Interviewer: On this face of the ribosomal silencing factor RsfS, exposed aromatic and aliphatic side chains lie beside charged ones. How can an antibody cover the greasy parts while satisfying the charges?

The target: MRDLAVAALEDAKGQDIQVIDLADRSSFADYMIIVSGTSTRQVKAMSDRLIDNVRAHGIRPLGVEGAREAEWILVDLADVVVHLMLPQTRAFYNLEKLWAAPPASRSLRA

The starting antibody Fv: VH: EVQLVESGGGLVQPGGSLRLSCAASGYNFSLYDIHWVRQAPGKGLEWIGGIGLLFGLTIFSPKFKGRFTISADTSKNTAYLQMNSLRAEDTAVYYCARSFPFQPFDYWGQGTLVTVSS VL: DIQMTQSPSSLSASVGDRVTITCRASSSDSSDSYHWYQQKPGKAPKLLIYSTDSLESGVPSRFSGSRSGTDFTLTISSLQPEDFATYYCQQDDSSSFRRTFGQGTKVEIK

This is the structural model for those sequences.
């Protein structure tokens, strides 16, 4: 799944593709992929291309969020979770910093 | 299919405590926020607060901060509302609702009734 | 701090009528989000419109939303029997991430 998703994002001209290995950090996925698009139109097009490619391999996304505004689109492929974002949105939320950090930071906060 | 099921409601005396549960299924629990919203009989909706699992954030309405706490257990796909020092005005149906971070509430539970009465 | 003042508090209408419900935000930032929910007696609320004017999946096109300054409007172009319910607006404050509901508008059969 990871390699299929990365290939689809590269084919769609995704920028700054980052793959985060979630081993020992979470049970909700094996990998988190973060990618940028230059516009909301490109972010939406990348999302659609990714979904089409995984469906061609017999896989349906568990969830897709944010597709209408397309500043941040989540595509949940079960073992792989893909975040497609505008560069400024990506920098603001900075999921890379949060999830690439050591496992001790995975605890829930109340 | 996305489902949220509240439980733990019931009758409690003023000054008492109660913990509500919101059991989630049919989606990836850790990617979404859970919010608590209450509705007193014959009244409108009132947002209590929410917990965001992706960012590790908890946000409260100022009205409830200090008496209520929100937590979650990702191993059980369950969020909790701990209510302390309960008063008669806390009598309401309590809902949990899901949102993608910073988005509206797209799925709601059916609610659990809390009655605070002597 | 934000107040959402919803009007009217109730209205009576006939099937086929055009219905308009207004919410006024006490303050607004361009990054704030505004949403509408429908609630039928004994049921949980249901999302109708998000981000001012976007229809949630499965919501009939007779529902629409609009904005003029801090005034937000829900319109039902031709009221149907299933539309008799209570409607709530909500602000999602972009700076505090707090959510504020309006007081509700009950739409009753005439």
């Amino acid at each position: 799944m990871r390699d299929l998703a990365v290939a689809a994002l590269e084919d769609a001209k995704g920028q700054d593709i980052q793959v985060i290995d979630l081993a020992d950090r979470s049970s909700f996925a094996d990998y988190m992929i973060i990618v940028s698009g230059t516009s909301t139109r490109q972010v939406k097009a990348m999302s659609d291309r990714l979904i089409d490619n995984v469906r061609a391999h017999g896989i349906r996304p568990l969830g897709v969020e944010g597709a209408r505004e397309a500043e941040w689109i989540l595509v949940d492929l079960a073992d792989v979770v893909v975040h497609l974002m505008l560069p400024q949105t990506r920098a603001f939320y900075n999921l890379e910093k949060l999830w690439a950090a050591p496992p001790a930071s995975r605890s829930l906060r109340a | 299919e996305v489902q949220l099921v509240e439980s733990g409601g019931g009758l409690v005396q003023p000054g008492g405590s109660l913990r509500l549960s919101c059991a989630a299924s049919g989606y990836n629990f850790s990617l979404y926020d859970i919010h608590w919203v209450r509705q007193a009989p014959g009244k409108g909706l009132e947002w209590i607060g929410g917990i965001g699992l992706l960012f590790g954030l908890t946000i409260f309405s100022p009205k409830f901060k200090g008496r209520f706490t929100i937590s979650a257990d990702t191993s059980k796909n369950t969020a909790y509302l701990q209510m302390n020092s309960l008063r008669a005005e806390d009598t309401a149906v309590y809902y949990c609702a899901r949102s993608f971070p910073f988005q509206p509430f797209d799925y709601w539970g059916q609610g659990t009734l809390v009655t605070v009465s002597s | 701090d934000i107040q959402m003042t919803q009007s009217p508090s109730s209205l009576s209408a006939s099937v086929g009528d055009r219905v308009t419900i207004t919410c006024r935000a006490s303050s607004s930032d361009s990054s704030d989000s505004y949403h509408w929910y429908q609630q039928k007696p004994g049921k949980a609320p249901k999302l109708l419109i998000y981000s001012t004017d976007s229809l949630e999946s499965g919501v009939p096109s007779r529902f629409s939303g609009s904005r003029s300054g801090t005034d937000f409007t829900l319109t039902i172009s031709s009221l149907q029997p299933e539309d008799f319910a209570t409607y709530y607006c909500q602000q999602d404050d972009s700076s505090s991430f707090r959510r504020t509901f309006g007081q509700g508008t009950k739409v009753e059969i005439k």

Designer: Every structure and outcome here is computed, and none rests on a binding measurement. H: and L: mark the antibody's heavy and light chains, each numbered sequentially; unprefixed residues are the target's.

Interviewer: What about H:p.Asn28Arg with H:p.Phe102Leu? H:Asn28 packs against Phe28 and hydrogen-bonds to its backbone, while H:Phe102, in CDR-H3, touches Trp72 and Tyr93.

Designer: This variant comes out behind in the prediction. The arginine adds a salt bridge to Asp76, but the leucine loses Trp72, which may outweigh that gain.

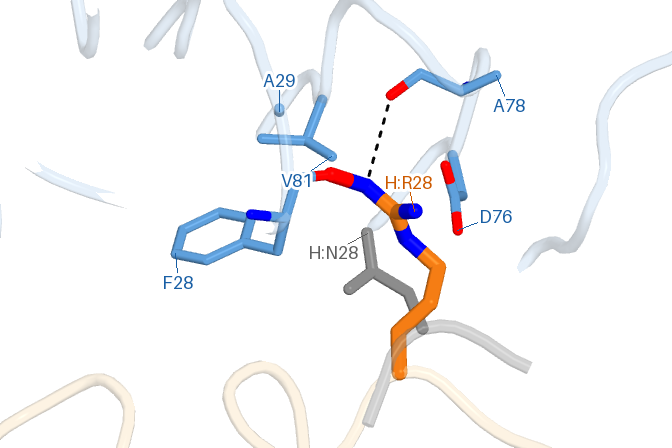
H:p.Asn28Arg near Phe28, Asp76 and Ala78, with the old side chain gray, the new one orange and the target blue. The close-ups each come from a single predicted structure, whose polar contacts are dashed; a bond that most other predictions lack is treated as absent in the text.

Interviewer: Take H:p.Gly56Ala, H:p.Ile59Leu and H:p.Asp106Asn. The glycine grazes Arg109, the isoleucine has no lasting contact, and the aspartate lies near Glu65.

Designer: Predicted binding is improved, and all three are kept. H:Ala56 and H:Leu59 only brush the target's tail, so removing repulsion with Glu65 seems the likeliest reason.

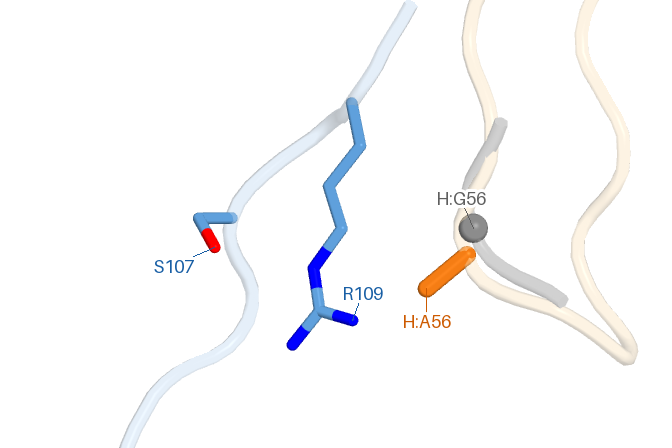
H:p.Gly56Ala with Ser107 and Arg109.

Interviewer: And H:p.Thr58Ala with H:p.Arg98Ser? The threonine now has no stable contact; the arginine pairs with Glu65.

Designer: They rank far lower, with no reliable binding arrangement. Serine cannot supply the salt bridge, which probably matters.

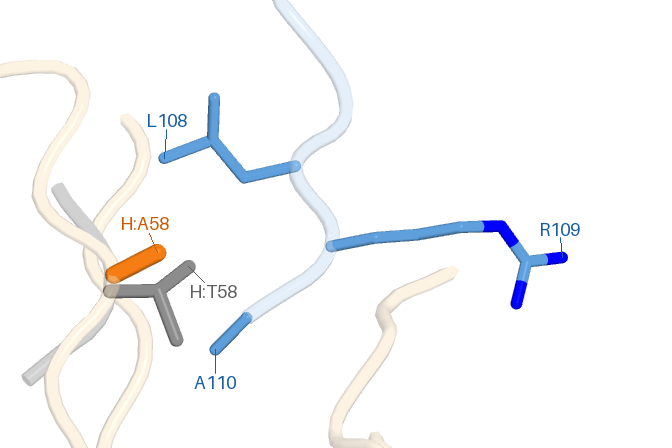
H:p.Thr58Ala beside Leu108, Arg109 and Ala110.

Interviewer: Suppose H:p.Thr58Ala comes with H:p.Ala56Val and H:p.Pro101Leu. H:Ala56 skims Ser107 and Leu108, and H:Pro101 skims Trp72.

Designer: That is expected to reduce affinity. H:Val56 and H:Ala58 gain backbone hydrogen bonds to Arg109, and H:Leu101 presses against Trp72, although H:Pro101's rigidity is gone. The contacts alone don't explain the decline.

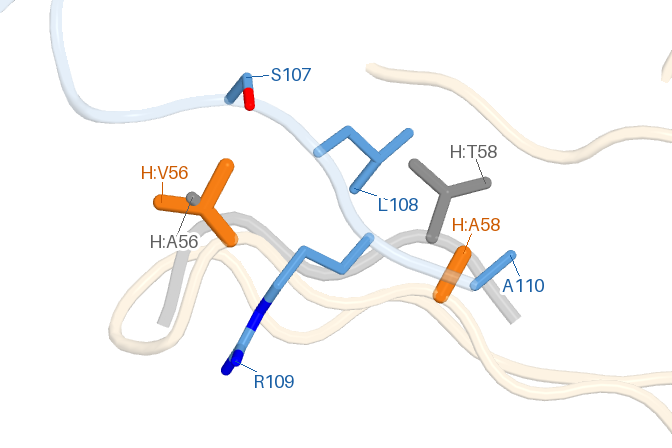
H:p.Ala56Val and H:p.Thr58Ala alongside Ser107, Leu108 and Arg109.

Interviewer: In CDR-H1, H:Leu31 rests on Phe28, Leu74, Asp76 and Val81, and H:Tyr32 hydrogen-bonds to Glu65. What follows from H:p.Leu31Pro and H:p.Tyr32Met?

Designer: Predicted binding is greatly reduced, and the complex cannot be modelled confidently. Proline may distort the loop, and methionine lacks the hydroxyl that suits Glu65.

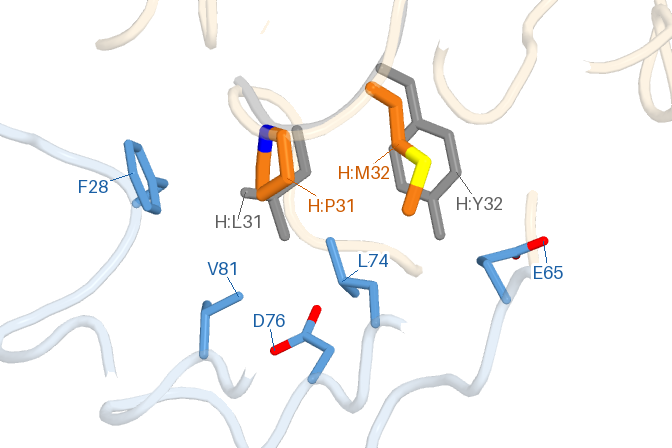
H:p.Leu31Pro and H:p.Tyr32Met with Phe28, Glu65, Leu74 and Val81.

Interviewer: How does H:p.Asn28Arg fare with H:p.Phe55Val? The asparagine bonds to Phe28's backbone, and H:Phe55, in CDR-H2, covers Trp72, Tyr93 and Leu95.

Designer: The pair ranks higher and becomes the best design so far. H:Arg28 bonds to the backbones of Phe28 and Ala78 and pairs with Asp76, while H:Val55 retains Trp72 and Tyr93. The added polar contacts plausibly help, though neither replacement is tested alone.

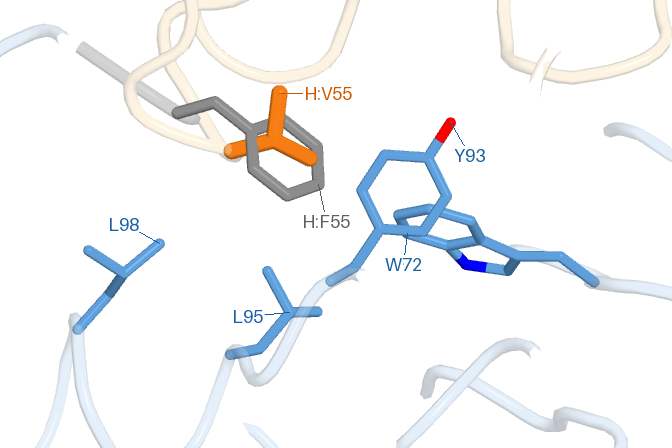
H:p.Phe55Val among Trp72, Tyr93 and Leu95.

Interviewer: Consider H:p.Arg28Phe, L:p.Ser51Asn and L:p.Asp53Leu. Besides the arginine's bonds, L:Ser51 hydrogen-bonds to Glu69 and L:Asp53 pairs with Arg68.

Designer: This falls far behind in the prediction, leaving the placement uncertain. Hydrophobic side chains replace the partners of both Asp76 and Arg68, a likely cause.

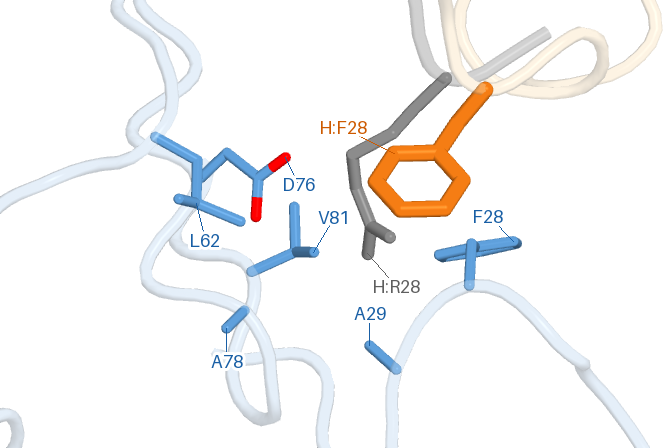
H:p.Arg28Phe near Phe28, Asp76 and Ala78.

Interviewer: What of H:p.Leu54Ser and H:p.Leu59Ile? H:Leu54 nestles against Trp72, Leu95 and Trp99, with a backbone hydrogen bond to Trp99; H:Leu59 has no steady partner.

Designer: Predicted binding is essentially unchanged, so neither is adopted. Serine gives up the packing but keeps the backbone bond, and H:Val55 reaches Leu95, perhaps compensating.

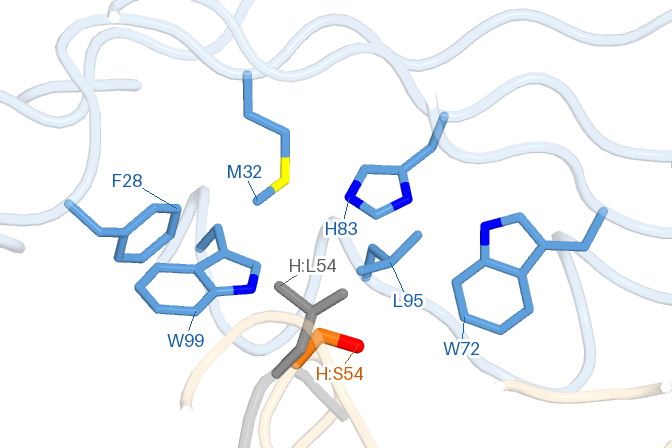
H:p.Leu54Ser with Trp72, Leu95 and Trp99.

Interviewer: Then H:p.Leu31Ile, L:p.Tyr50Phe and L:p.Ser95Asn? The leucine touches Phe28, Leu74 and Val81, the framework tyrosine leans on Arg68, and the serine grazes Phe92.

Designer: The variant ranks much lower. H:Ile31 misses Val81, L:Phe50 hardly reaches Arg68, and L:Asn95 finds no partner. Even conservative replacements apparently loosen the fit.

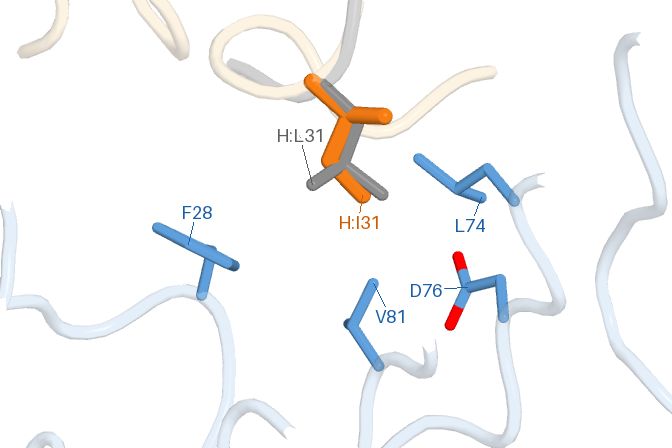
H:p.Leu31Ile by Phe28, Leu74 and Val81.

Interviewer: How about H:p.Leu54Asp, L:p.Ser33Val and L:p.Ser51Pro? The leucine sits by the tryptophans, and both serines hydrogen-bond to Glu69.

Designer: They are expected to reduce affinity sharply. H:Asp54 bonds to His83, but brings charge into greasy surroundings. Glu69 also loses its serine partners, and the L:Asp53 salt bridge disappears; any of these could contribute.

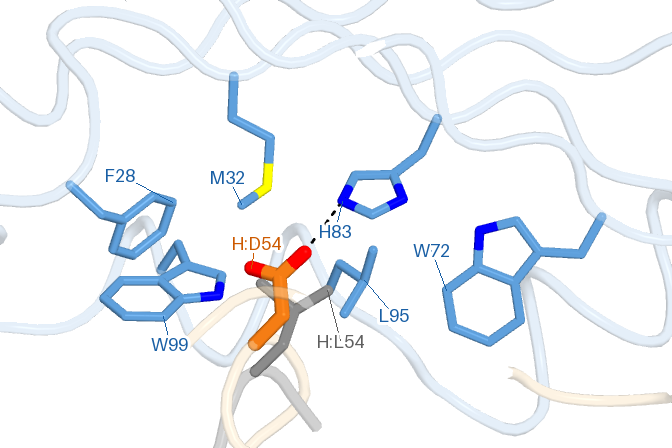
H:p.Leu54Asp near Trp72, His83, Leu95 and Trp99.

Interviewer: And H:p.Leu31Phe with H:p.Ile51Ala? The leucine occupies the Phe28 patch, while the isoleucine makes no regular contact.

Designer: They come out behind in the prediction. H:Phe31 adds Asp76 and H:Ala51 meets Leu108, but H:Arg28 loses its bond to Ala78. The ring may crowd its neighbour, or the alanine may undersupport CDR-H2.

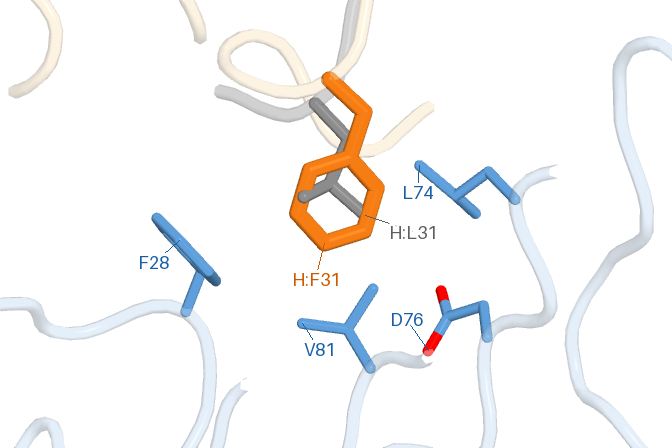
H:p.Leu31Phe with Phe28, Leu74, Asp76 and Val81.

Interviewer: H:Ser30 touches Phe28, and L:Ser33 bonds to Glu69. What do H:p.Ser30Asn and L:p.Ser33Lys do?

Designer: Predicted binding is strongly reduced, although H:Asn30 keeps Phe28 and L:Lys33 forms a salt bridge with Glu69. Contacts with Gly66 and Glu71 vanish, as does L:Ser94's backbone bond to Tyr93, so the larger residues may shift the fit.

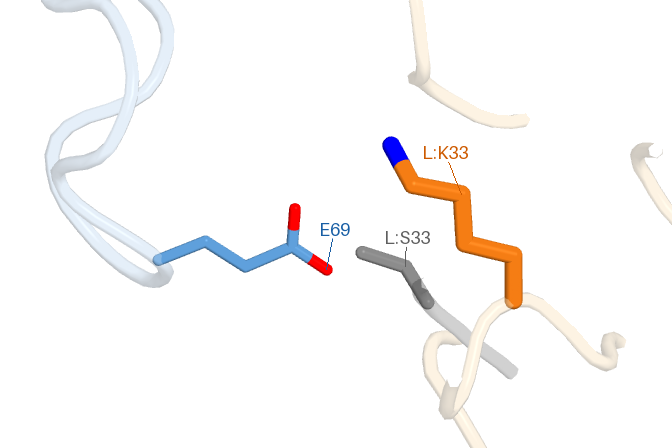
L:p.Ser33Lys beside Glu69.

Interviewer: What happens with H:p.Leu53Lys and H:p.Phe100Leu? H:Leu53 only brushes Trp99, and H:Phe100 lies across Glu65, Trp72 and Leu74.

Designer: They rank far lower, without a trustworthy model of the complex. These strand residues may need a broad ring over them, though the new charge could also be responsible.

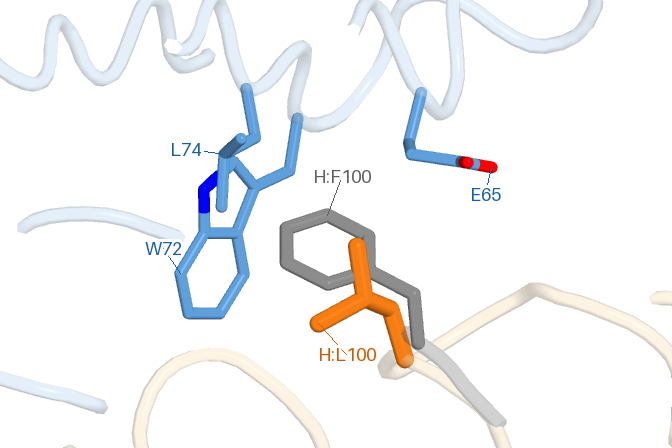
H:p.Phe100Leu with Glu65, Trp72 and Leu74.

Interviewer: Consider H:p.Ala56Phe, H:p.Leu57Lys and L:p.Ser95Phe. The alanine now touches Leu98, the leucine has no lasting contact, and the serine skims Phe92.

Designer: These are expected to enhance affinity and join the best design so far. H:Phe56 covers Leu98, Trp99 and Arg109, L:Phe95 covers Thr89, Phe92 and Tyr93, and H:Lys57 just grazes Phe92. The rings probably help by burying exposed helical surface.

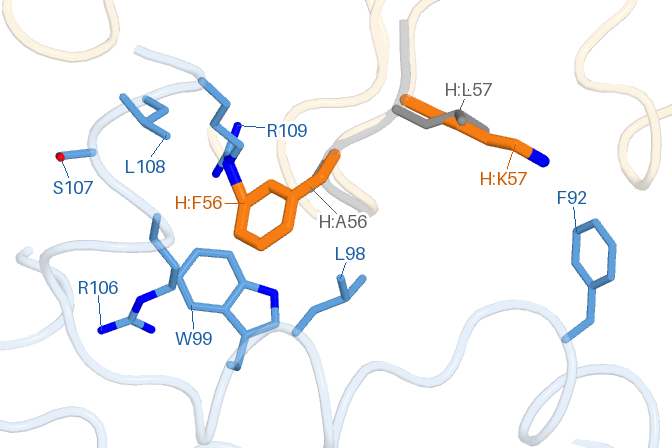
H:p.Ala56Phe and H:p.Leu57Lys near Phe92, Leu98, Trp99 and Arg109.

Interviewer: What about H:p.Arg28Ile, H:p.Leu54Asn and L:p.Tyr50Arg? The old residues pair with Asp76, pack by the tryptophans and lean on Arg68, respectively.

Designer: The variant lands far behind in the prediction, with no dependable placement. Losing the salt bridge and putting a positive charge beside Arg68 are both plausible causes.

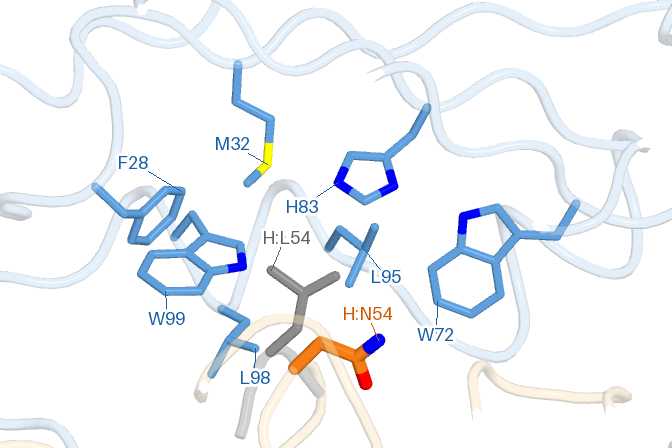
H:p.Leu54Asn among Trp72, Leu95 and Trp99.

Interviewer: And H:p.Leu54Thr with H:p.Phe102Leu? The leucine touches Trp72, Leu95 and Trp99; the phenylalanine spans Glu71, Trp72, Thr89 and Tyr93.

Designer: Predicted binding is reduced. H:Thr54 keeps Leu95 and the backbone bond, while H:Leu102 loses Thr89 and Tyr93. Since serine is tolerated at H:54 and both H:Leu102 variants fall behind, the missing ring is the stronger suspect.

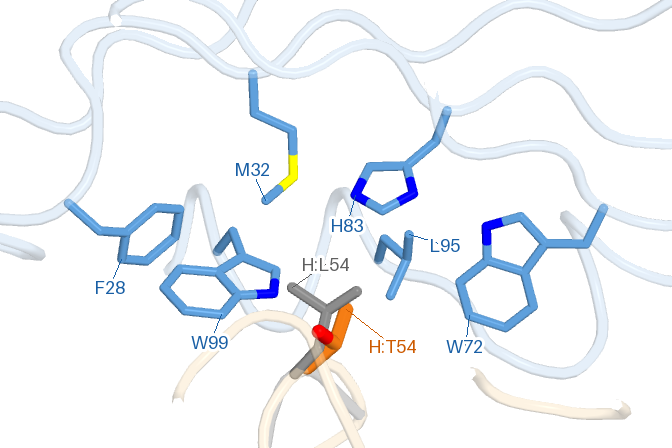
H:p.Leu54Thr with Trp72, Leu95 and Trp99.

Interviewer: Which design is best overall?

Designer: The one carrying H:p.Asn28Arg, H:p.Phe55Val, H:p.Gly56Phe, H:p.Leu57Lys, H:p.Ile59Leu, H:p.Asp106Asn and L:p.Ser95Phe. It ranks far higher than the start, with a confidently predicted interface.

Its sequence: VH: EVQLVESGGGLVQPGGSLRLSCAASGYRFSLYDIHWVRQAPGKGLEWIGGIGLLVFKTLFSPKFKGRFTISADTSKNTAYLQMNSLRAEDTAVYYCARSFPFQPFNYWGQGTLVTVSS VL: DIQMTQSPSSLSASVGDRVTITCRASSSDSSDSYHWYQQKPGKAPKLLIYSTDSLESGVPSRFSGSRSGTDFTLTISSLQPEDFATYYCQQDDSFSFRRTFGQGTKVEIK

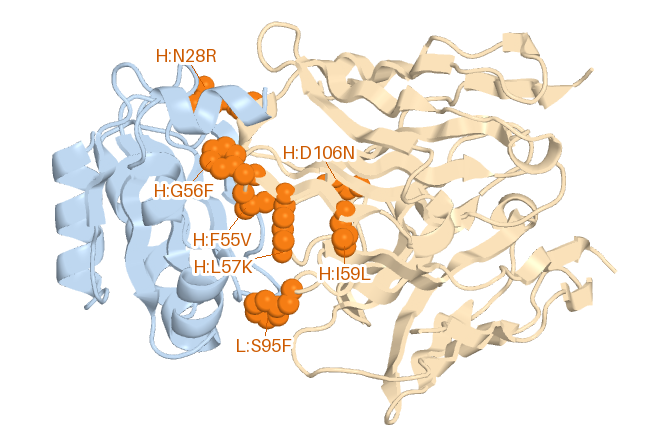
The final complex, with the target pale blue, the binder pale orange and side chains that differ from the start as orange spheres.

Interviewer: So what does this target want?

Designer: The predictions favor aromatic rings at H:100 and H:102 around Trp72, and at H:56 and L:95 over the helices, with leucine at H:31 against Phe28, Leu74 and Val81. They also favor partners for the charges: H:Arg28 for Asp76, H:Arg98 and H:Tyr32 for Glu65, L:Asp53 and L:Tyr50 for Arg68, and small serines at L:33 and L:51 for Glu69.

Because the replacements come in groups, individual credit is inferred. On that basis, the predictions suggest avoiding acidic residues at H:54 and H:106, smaller substitutes for the CDR-H3 rings, and added contacts that come at the cost of existing ones.